# Reading the interface of a minibinder against a carbohydrate-binding module

The target was a carbohydrate-binding module family 13 protein from Moniliophthora roreri.

Target sequence: MAPEAGKTYHIINLKTGNALDLADDGRVTGYELHGGENQRWRVEHDGNHFTLQTDKGPYLSRWSEDEGTPVVGSNDSCYWDIWPDRNNGSVFRLYVPGAPTPMNIDLSDHGNPANGTPVTLWTEWEGEHQAWKFEEC

Starting binder: VPPRFNPARFAGYTVERLERFLARRRRKHERRLRASKGYSEEDIAEALAHYERMSAENIEQHRAFLAARQ

This is the structural model for those sequences.
Amino acid sequence: MAPEAGKTYHIINLKTGNALDLADDGRVTGYELHGGENQRWRVEHDGNHFTLQTDKGPYLSRWSEDEGTPVVGSNDSCYWDIWPDRNNGSVFRLYVPGAPTPMNIDLSDHGNPANGTPVTLWTEWEGEHQAWKFEEC
Amino acid sequence: VPPRFNPARFAGYTVERLERFLARRRRKHERRLRASKGYSEEDIAEALAHYERMSAENIEQHRAFLAARQ
Repeated sequence: MAPEAGKTYHIINLKTGNALDLADDGRVTGYELHGGENQRWRVEHDGNHFTLQTDKGPYLSRWSEDEGTPVVGSNDSCYWDIWPDRNNGSVFRLYVPGAPTPMNIDLSDHGNPANGTPVTLWTEWEGEHQAWKFEEC
Repeated sequence: VPPRFNPARFAGYTVERLERFLARRRRKHERRLRASKGYSEEDIAEALAHYERMSAENIEQHRAFLAARQ
């Protein structure tokens, strides 16, 4: 189901089943789903420009738009474009708005299932480690 | 559908310039894939094939765009 404004989601990596998780050090990683506040992401949007805010307060953010940039939590809002996966309309990809080539979030090392695996910005390809399920929580 | 490339960024490019830009980004993409853990040669080939398909489509769209402006 496409994410709806005002709703909160667990955001689950298609390949590994790990949740999008805000770590204590401010990095965003893949981590085993436990349902804590740092894995609960409130979605708001204006058209296709989305913000995703943990129940702890920080927004899903980035300090740069270069490939390989870590995804982080920030107290300042940050926009993402969320689109269905090209091959599977039930899952989604989070893109940097206005990037010159498609740049989306990526669970590092081809979706390493280890807890704490960094989520970074990466050029889009068909890898399922770049696709995410939004599960209302 | 998600945009493959941002056409506004390329409105002033010749086809040749766009081709050079996309080729440079391909080399960077391949380099990062090879430096990352968890990617077999088959995985790298799939990622680069995806990139090449996107590039070819955008080059052809750009040719049509320039032709329509003539």

The 70-residue binder laid its N-terminal loop and the start of helix 1 around target P100. Further along, helix 1 met target E67 and W122, the connecting loop reached target D109 and H110, and helix 2 lay against target W125.

All structures and outcomes here came from computation, and no affinity was measured. Each step mutated the baseline, the best binder so far.

## The N-terminal loop and the helices

Step 1 made F5→V and K37→E, at residues that rested on target T101 and D109 respectively. The pair appeared to impair predicted binding. V5 only grazed target P100, and E37 lost the backbone hydrogen bond to D109. Valine may have been too short, or glutamate repelled by the aspartate.

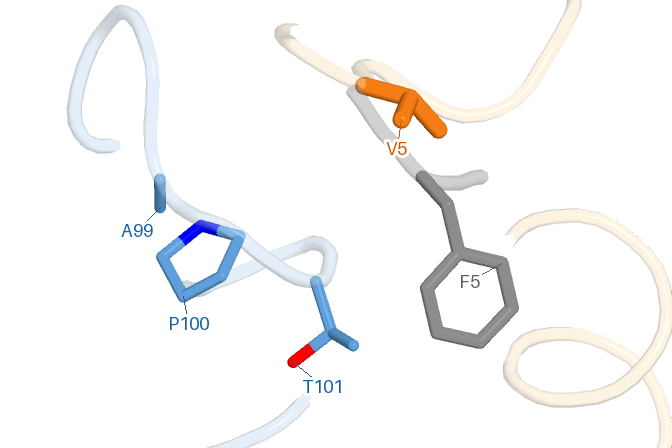
F5→V beside target A99, P100 and T101, with the old side chain gray, the new one orange and target residues blue. The close-ups each come from a single predicted structure, whose polar contacts are dashed; the text follows the consensus of the predictions, so the two can differ.

Step 2 introduced P3→E and R32→F. P3 lay on target W83, while R32 touched target W122 and hydrogen-bonded to target E67's backbone. Predicted affinity fell below the baseline's. E3 found no stable partner, and F32 kept the packing but not the bond, which a phenyl ring cannot supply. Either loss could have mattered.

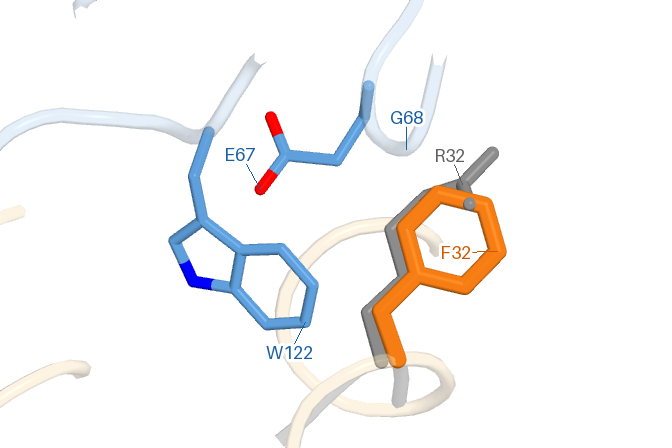
R32→F with target E67, G68 and W122.

Step 3 paired R4→Y, beside the like-charged target R86, with A47→P, against target W125. Benchmarked against the baseline, the variant ranked lower for predicted binding. It could not be placed reliably. Proline lacks a backbone NH and may have disrupted helix 2, masking any relief of charge repulsion.

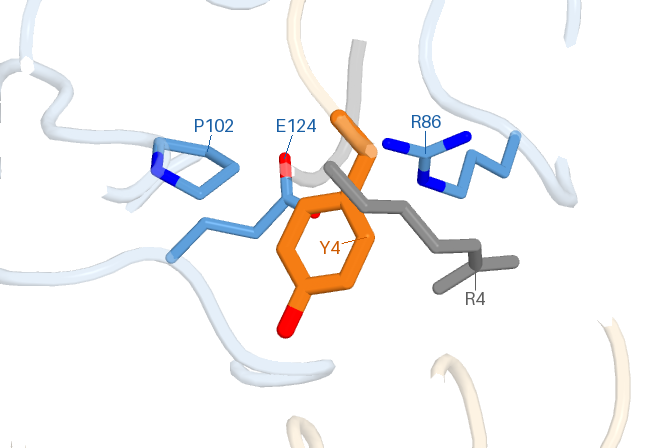
R4→Y near target R86, P102 and E124.

## Around target P100 and the tryptophans

Step 4 made N6→V and E46→W. N6 hydrogen-bonded to the backbone of target G98 and P100, and E46 leaned on target W125. After these mutations, a large loss of affinity was predicted. No dependable pose emerged; perhaps the loop needed a polar residue, or the second tryptophan lacked room.

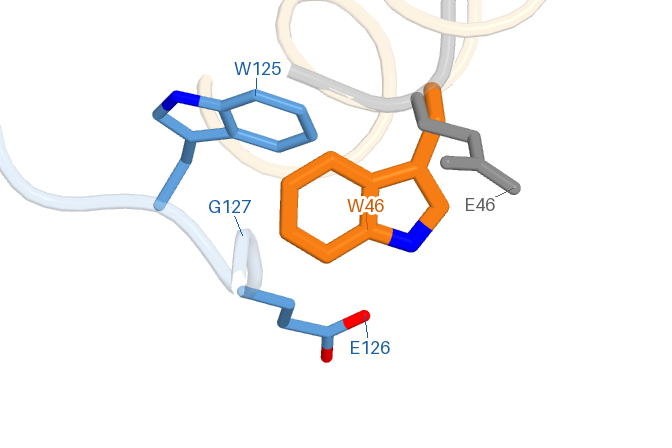
E46→W near target W125, E126 and G127, with the variant laid onto the earlier design's pose.

Step 5 combined R9→F, against target P100, with G38→L, whose backbone bonded to target H110. With these, modelled binding weakened sharply. The binder's position became uncertain. Glycine allows backbone angles that strain other residues, and this loop may have needed them.

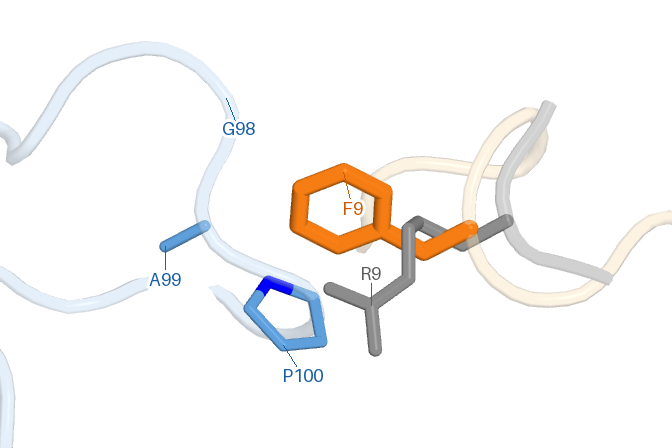
R9→F with target G98, A99 and P100.

Step 6 brought V1→A, L33→F and S36→D. V1 brushed target W83, L33 sat on target W122, and S36 hydrogen-bonded to target D109. Predicted engagement faded markedly. Without a trustworthy pose the cause stayed open, though aspartate beside D109 would invite repulsion.

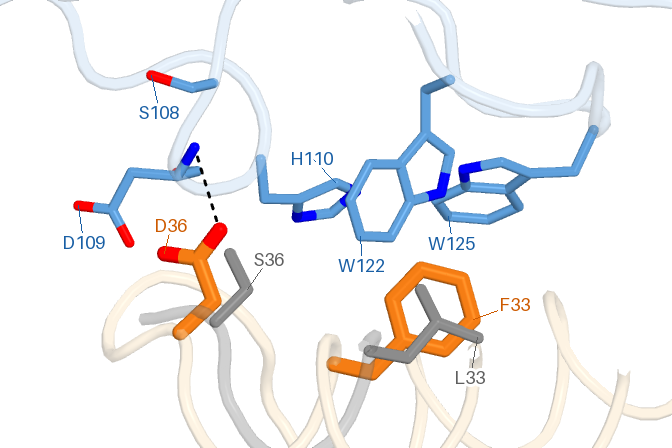
S36→D and L33→F among target S108, D109, H110, W122 and W125.

## Helix 1 and the loop before it

Step 7 made L18→F, which had no lasting target contact, and R32→N, at target E67 and W122. They appeared to improve predicted binding greatly, and the variant became the baseline. N32 hydrogen-bonded to E67 itself and still touched W122, and binder H29 now leaned on E67 too. F18 skimmed target P100, which binder F5 now also met. The compact amide may have let helix 1 settle better, but neither mutation was tested alone.

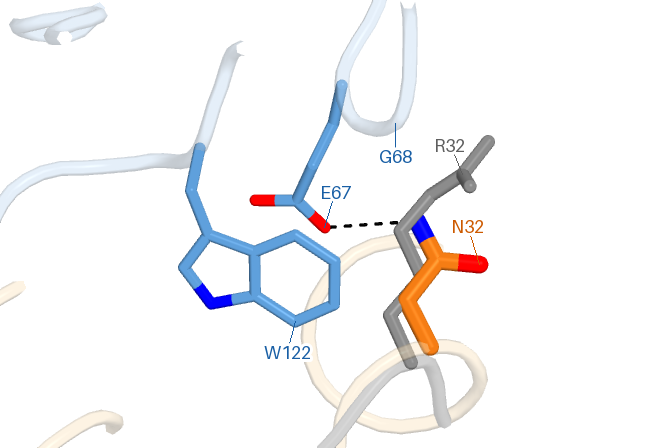
R32→N with target E67, G68 and W122.

Step 8 tried R4→E and F5→L, where R4 now grazed target G98 and F5 covered target P100. Predicted affinity stayed about level, and the baseline was kept. E4 made no persistent contact, while L5 still covered P100, suggesting that an aromatic ring was unnecessary there.

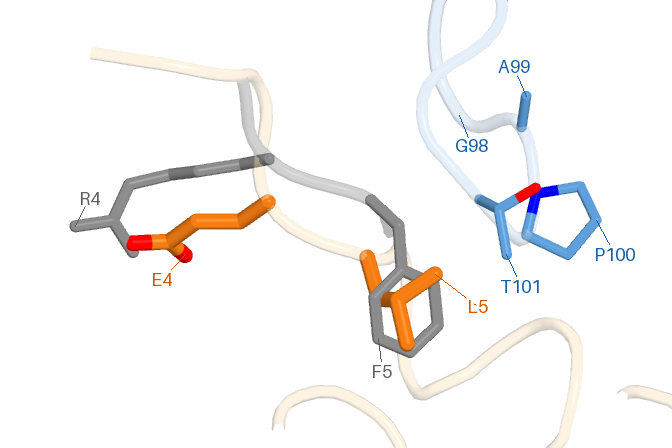
F5→L and R4→E along target G98, A99, P100 and T101.

## Helix 2 and the N-terminus

Step 9 combined F10→L, on target P100, with D43→G, which hydrogen-bonded to target H110 and touched W125. Against the baseline, this variant ranked far lower for predicted binding. No reliable complex was obtained. Glycine removed a hydrogen-bonding side chain and tends to loosen helices, while leucine offered the proline no flat face.

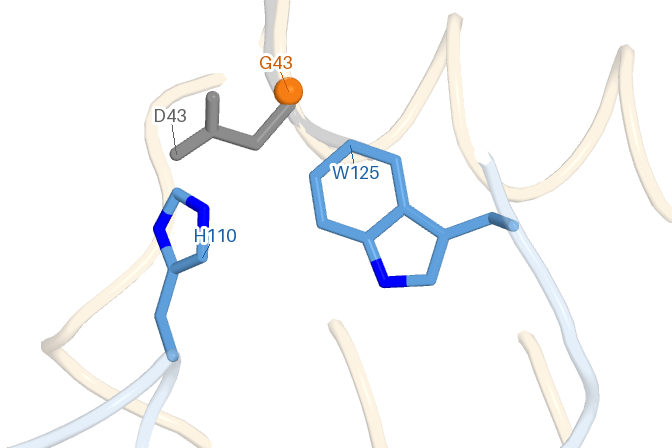
D43→G near target H110 and W125, with the variant laid onto the earlier design's pose.

Step 10 made E46→F and H50→N. Both residues touched target W125, and H50 also hydrogen-bonded to target E124. A steep drop in affinity was predicted. The pose was again unresolved. Asparagine may have fallen short of E124, and this was another poor showing for an aromatic at 46.

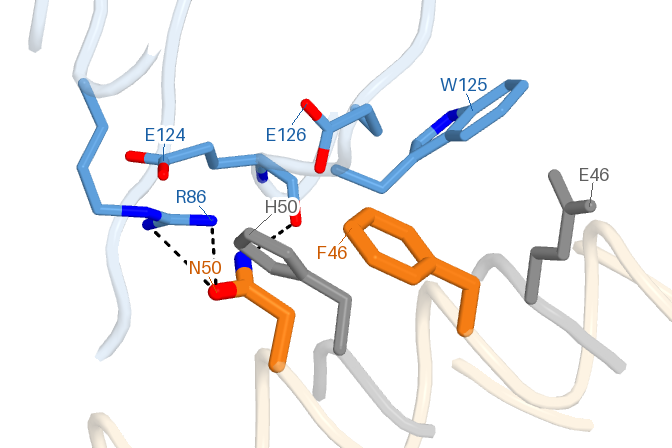
H50→N and E46→F with target R86, E124, W125 and E126.

Step 11 introduced V1→E, P2→L and P7→F. V1 touched target W83, P2 skimmed target R86, and P7 had no regular partner. Modelled binding held roughly steady, leaving the baseline unchanged. E1 and F7 made no lasting contact, and L2 only brushed target N48 and W83, so these positions seemed peripheral.

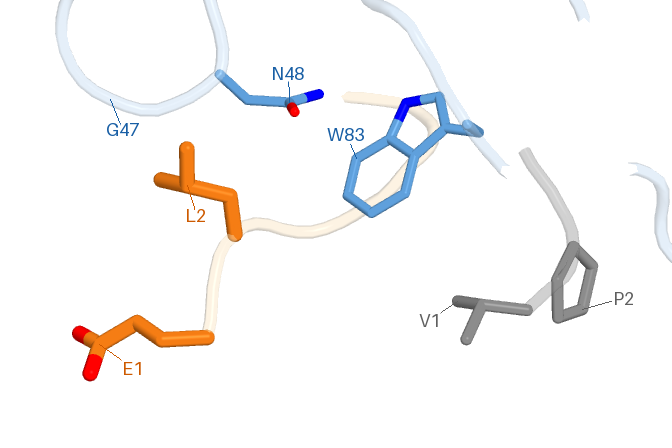
P2→L and V1→E near target G47, N48 and W83, with the old binder laid onto the new pose.

Step 12 paired A47→L, against target W125, with N58→Q, which bonded to target P100's backbone. Predicted engagement fell away sharply. The placement was too uncertain to read, but both side chains grew and may have overfilled close contacts.

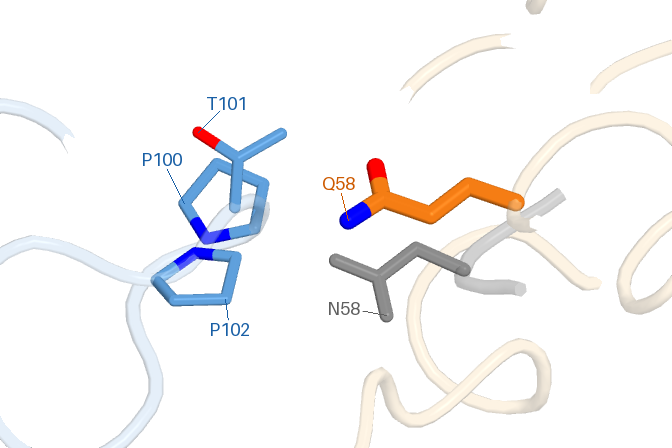
N58→Q with target P100, T101 and P102.

Step 13 made R9→K and A47→T. R9 now formed a salt bridge with target E65 and bonded to target G98's backbone; A47 faced target W125. These appeared to impair predicted binding. K9 kept the bridge but not the backbone bond, suggesting that arginine's branched tip supplied more than charge. T47 still met W125, though binder R53 lost its salt bridge to target E126.

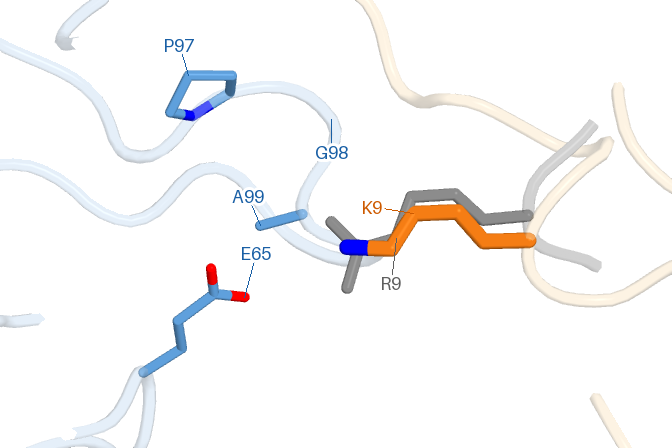
R9→K with target E65, P97, G98 and A99.

## Across both helices and the loops

Step 14 brought P3→A, F21→M and H29→Y. P3 now rested on target Y95, F21 on target P100, and H29 touched target T123 and hydrogen-bonded to target E67. Predicted affinity declined from the baseline. A3 only brushed target W83, and M21 stayed on P100. Y29 reached W122 and bonded to T123's backbone, but neither it nor N32 bonded to E67, perhaps a poor trade.

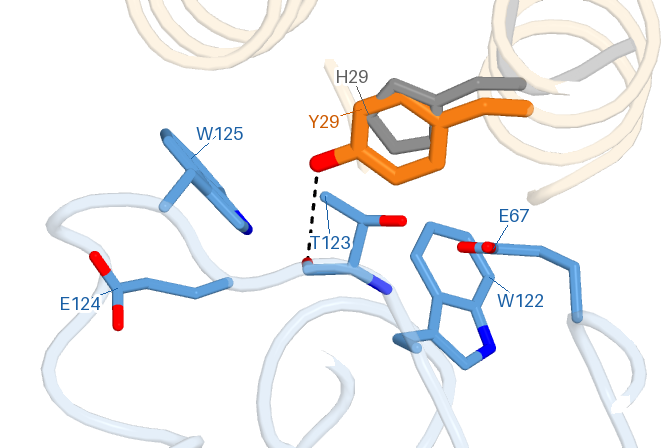
H29→Y with target E67, W122, T123, E124 and W125.

Step 15 combined P3→F, Y39→L and A47→F. P3 lay on target Y95, Y39 and A47 touched target W125, and Y39 also met target H110 and bonded to H129. The variant ranked far below the baseline for predicted binding. F3 moved onto target A99, T101 and P102, and F47 reached E126, but L39 retained only W125. Binder G38 and D43 lost their bonds to H110, and N32 its bond to E67. Added packing apparently could not replace these polar contacts.

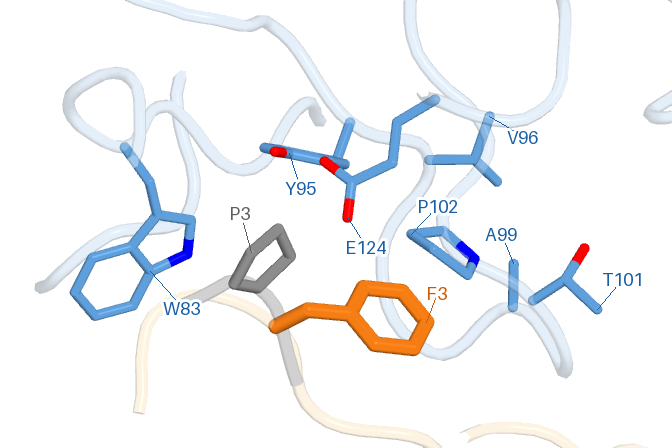
P3→F among target W83, Y95, V96, A99, T101, P102 and E124.

Step 16 made N6→D, F10→Y and N58→S. N6 now bonded backbone to backbone with target G98, F10 lay on target P100, and N58 bonded to P100's backbone. A gain in affinity was predicted, and all three entered the baseline. Those contacts persisted, and D6 also settled against G98, too small a difference to explain the gain clearly.

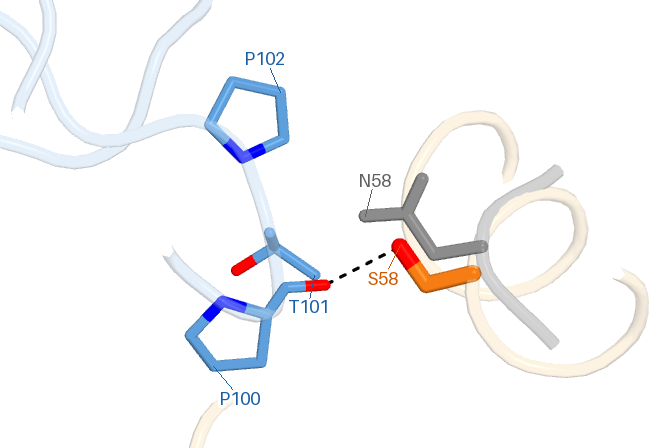
N58→S with target P100, T101 and P102.

Step 17 tried Y10→H, on target P100, and G38→I, whose backbone bonded to target H110. With these, modelled binding weakened greatly. H10 stayed on P100. I38 pressed against target D109 and H110 but lost its backbone bond, and binder S36 and D43 lost their bonds to those residues. As in step 5, bulk at 38 may have distorted the loop.

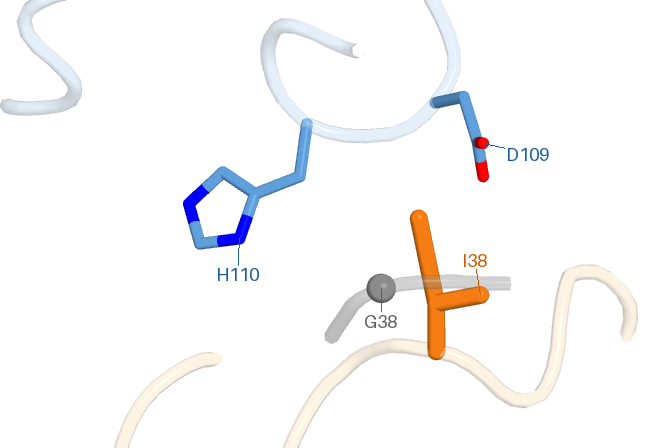
G38→I with target D109 and H110.

Step 18 introduced R4→W, F5→L and S36→A. R4 grazed target G98 and A99, F5 covered target P100, and S36 bonded to target D109. Predicted engagement strengthened, making this the new baseline. W4 lay on target T101 and P102 and hydrogen-bonded to the backbone of G98 and P100, while D6 let go of G98. L5 stayed on P100, joined by binder L22. A36 rested on target W122, and binder K37's backbone bonded to D109. Tryptophan's broad ring plausibly helped, although its effect was not isolated.

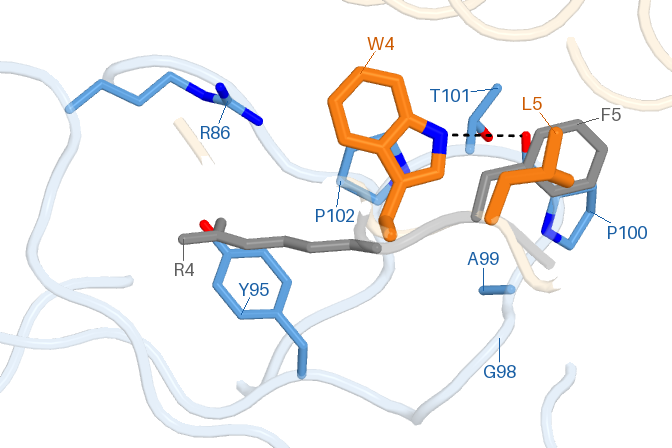
R4→W and F5→L with target R86, Y95, G98, A99, P100, T101 and P102.

## The whole interface

The best design carried R4→W, F5→L, N6→D, F10→Y, L18→F, R32→N, S36→A and N58→S. Its interface was confidently modelled, and its predicted binding far exceeded the starting design's.

Final binder: VPPWLDPARYAGYTVERFERFLARRRRKHERNLRAAKGYSEEDIAEALAHYERMSAESIEQHRAFLAARQ

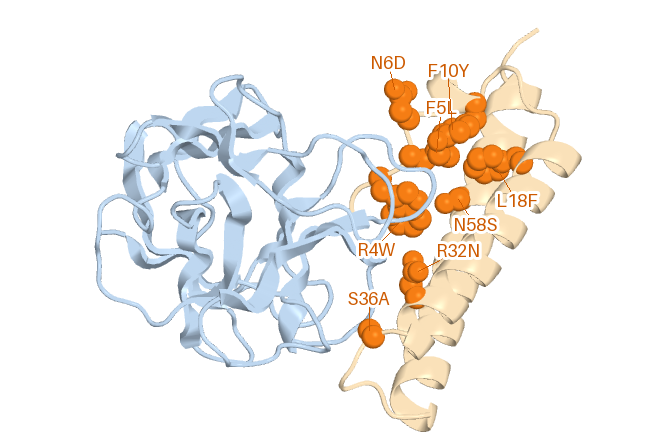
The final complex, with the target pale blue, the binder pale orange and side chains that differ from the start as orange spheres.

Because mutations came in groups, single-position preferences remained inferences. Around target P100, the predictions favored a hydrophobic and aromatic enclosure from binder L5, Y10, F18, F21 and L22, with W4 alongside. Polar groups fastened its edges: R9 to target E65 and G98, R25 to target T101, and S58 to P100's backbone.

At target E67 they favored the hydrogen-bonding H29 and N32, with L33 and a small A36 on target W122. Around target H110 and W125 they favored G38, the aromatic Y39, a small A47 and the polar D43 and H50, with R53 pairing with target E126.

The changes to avoid, judging by the variants predicted to bind less well, were bulk at binder positions 38 and 47, aromatics at 46, replacements for P3 or R9, acids facing target D109, and extra packing gained at the cost of hydrogen bonds to target E67 or H110.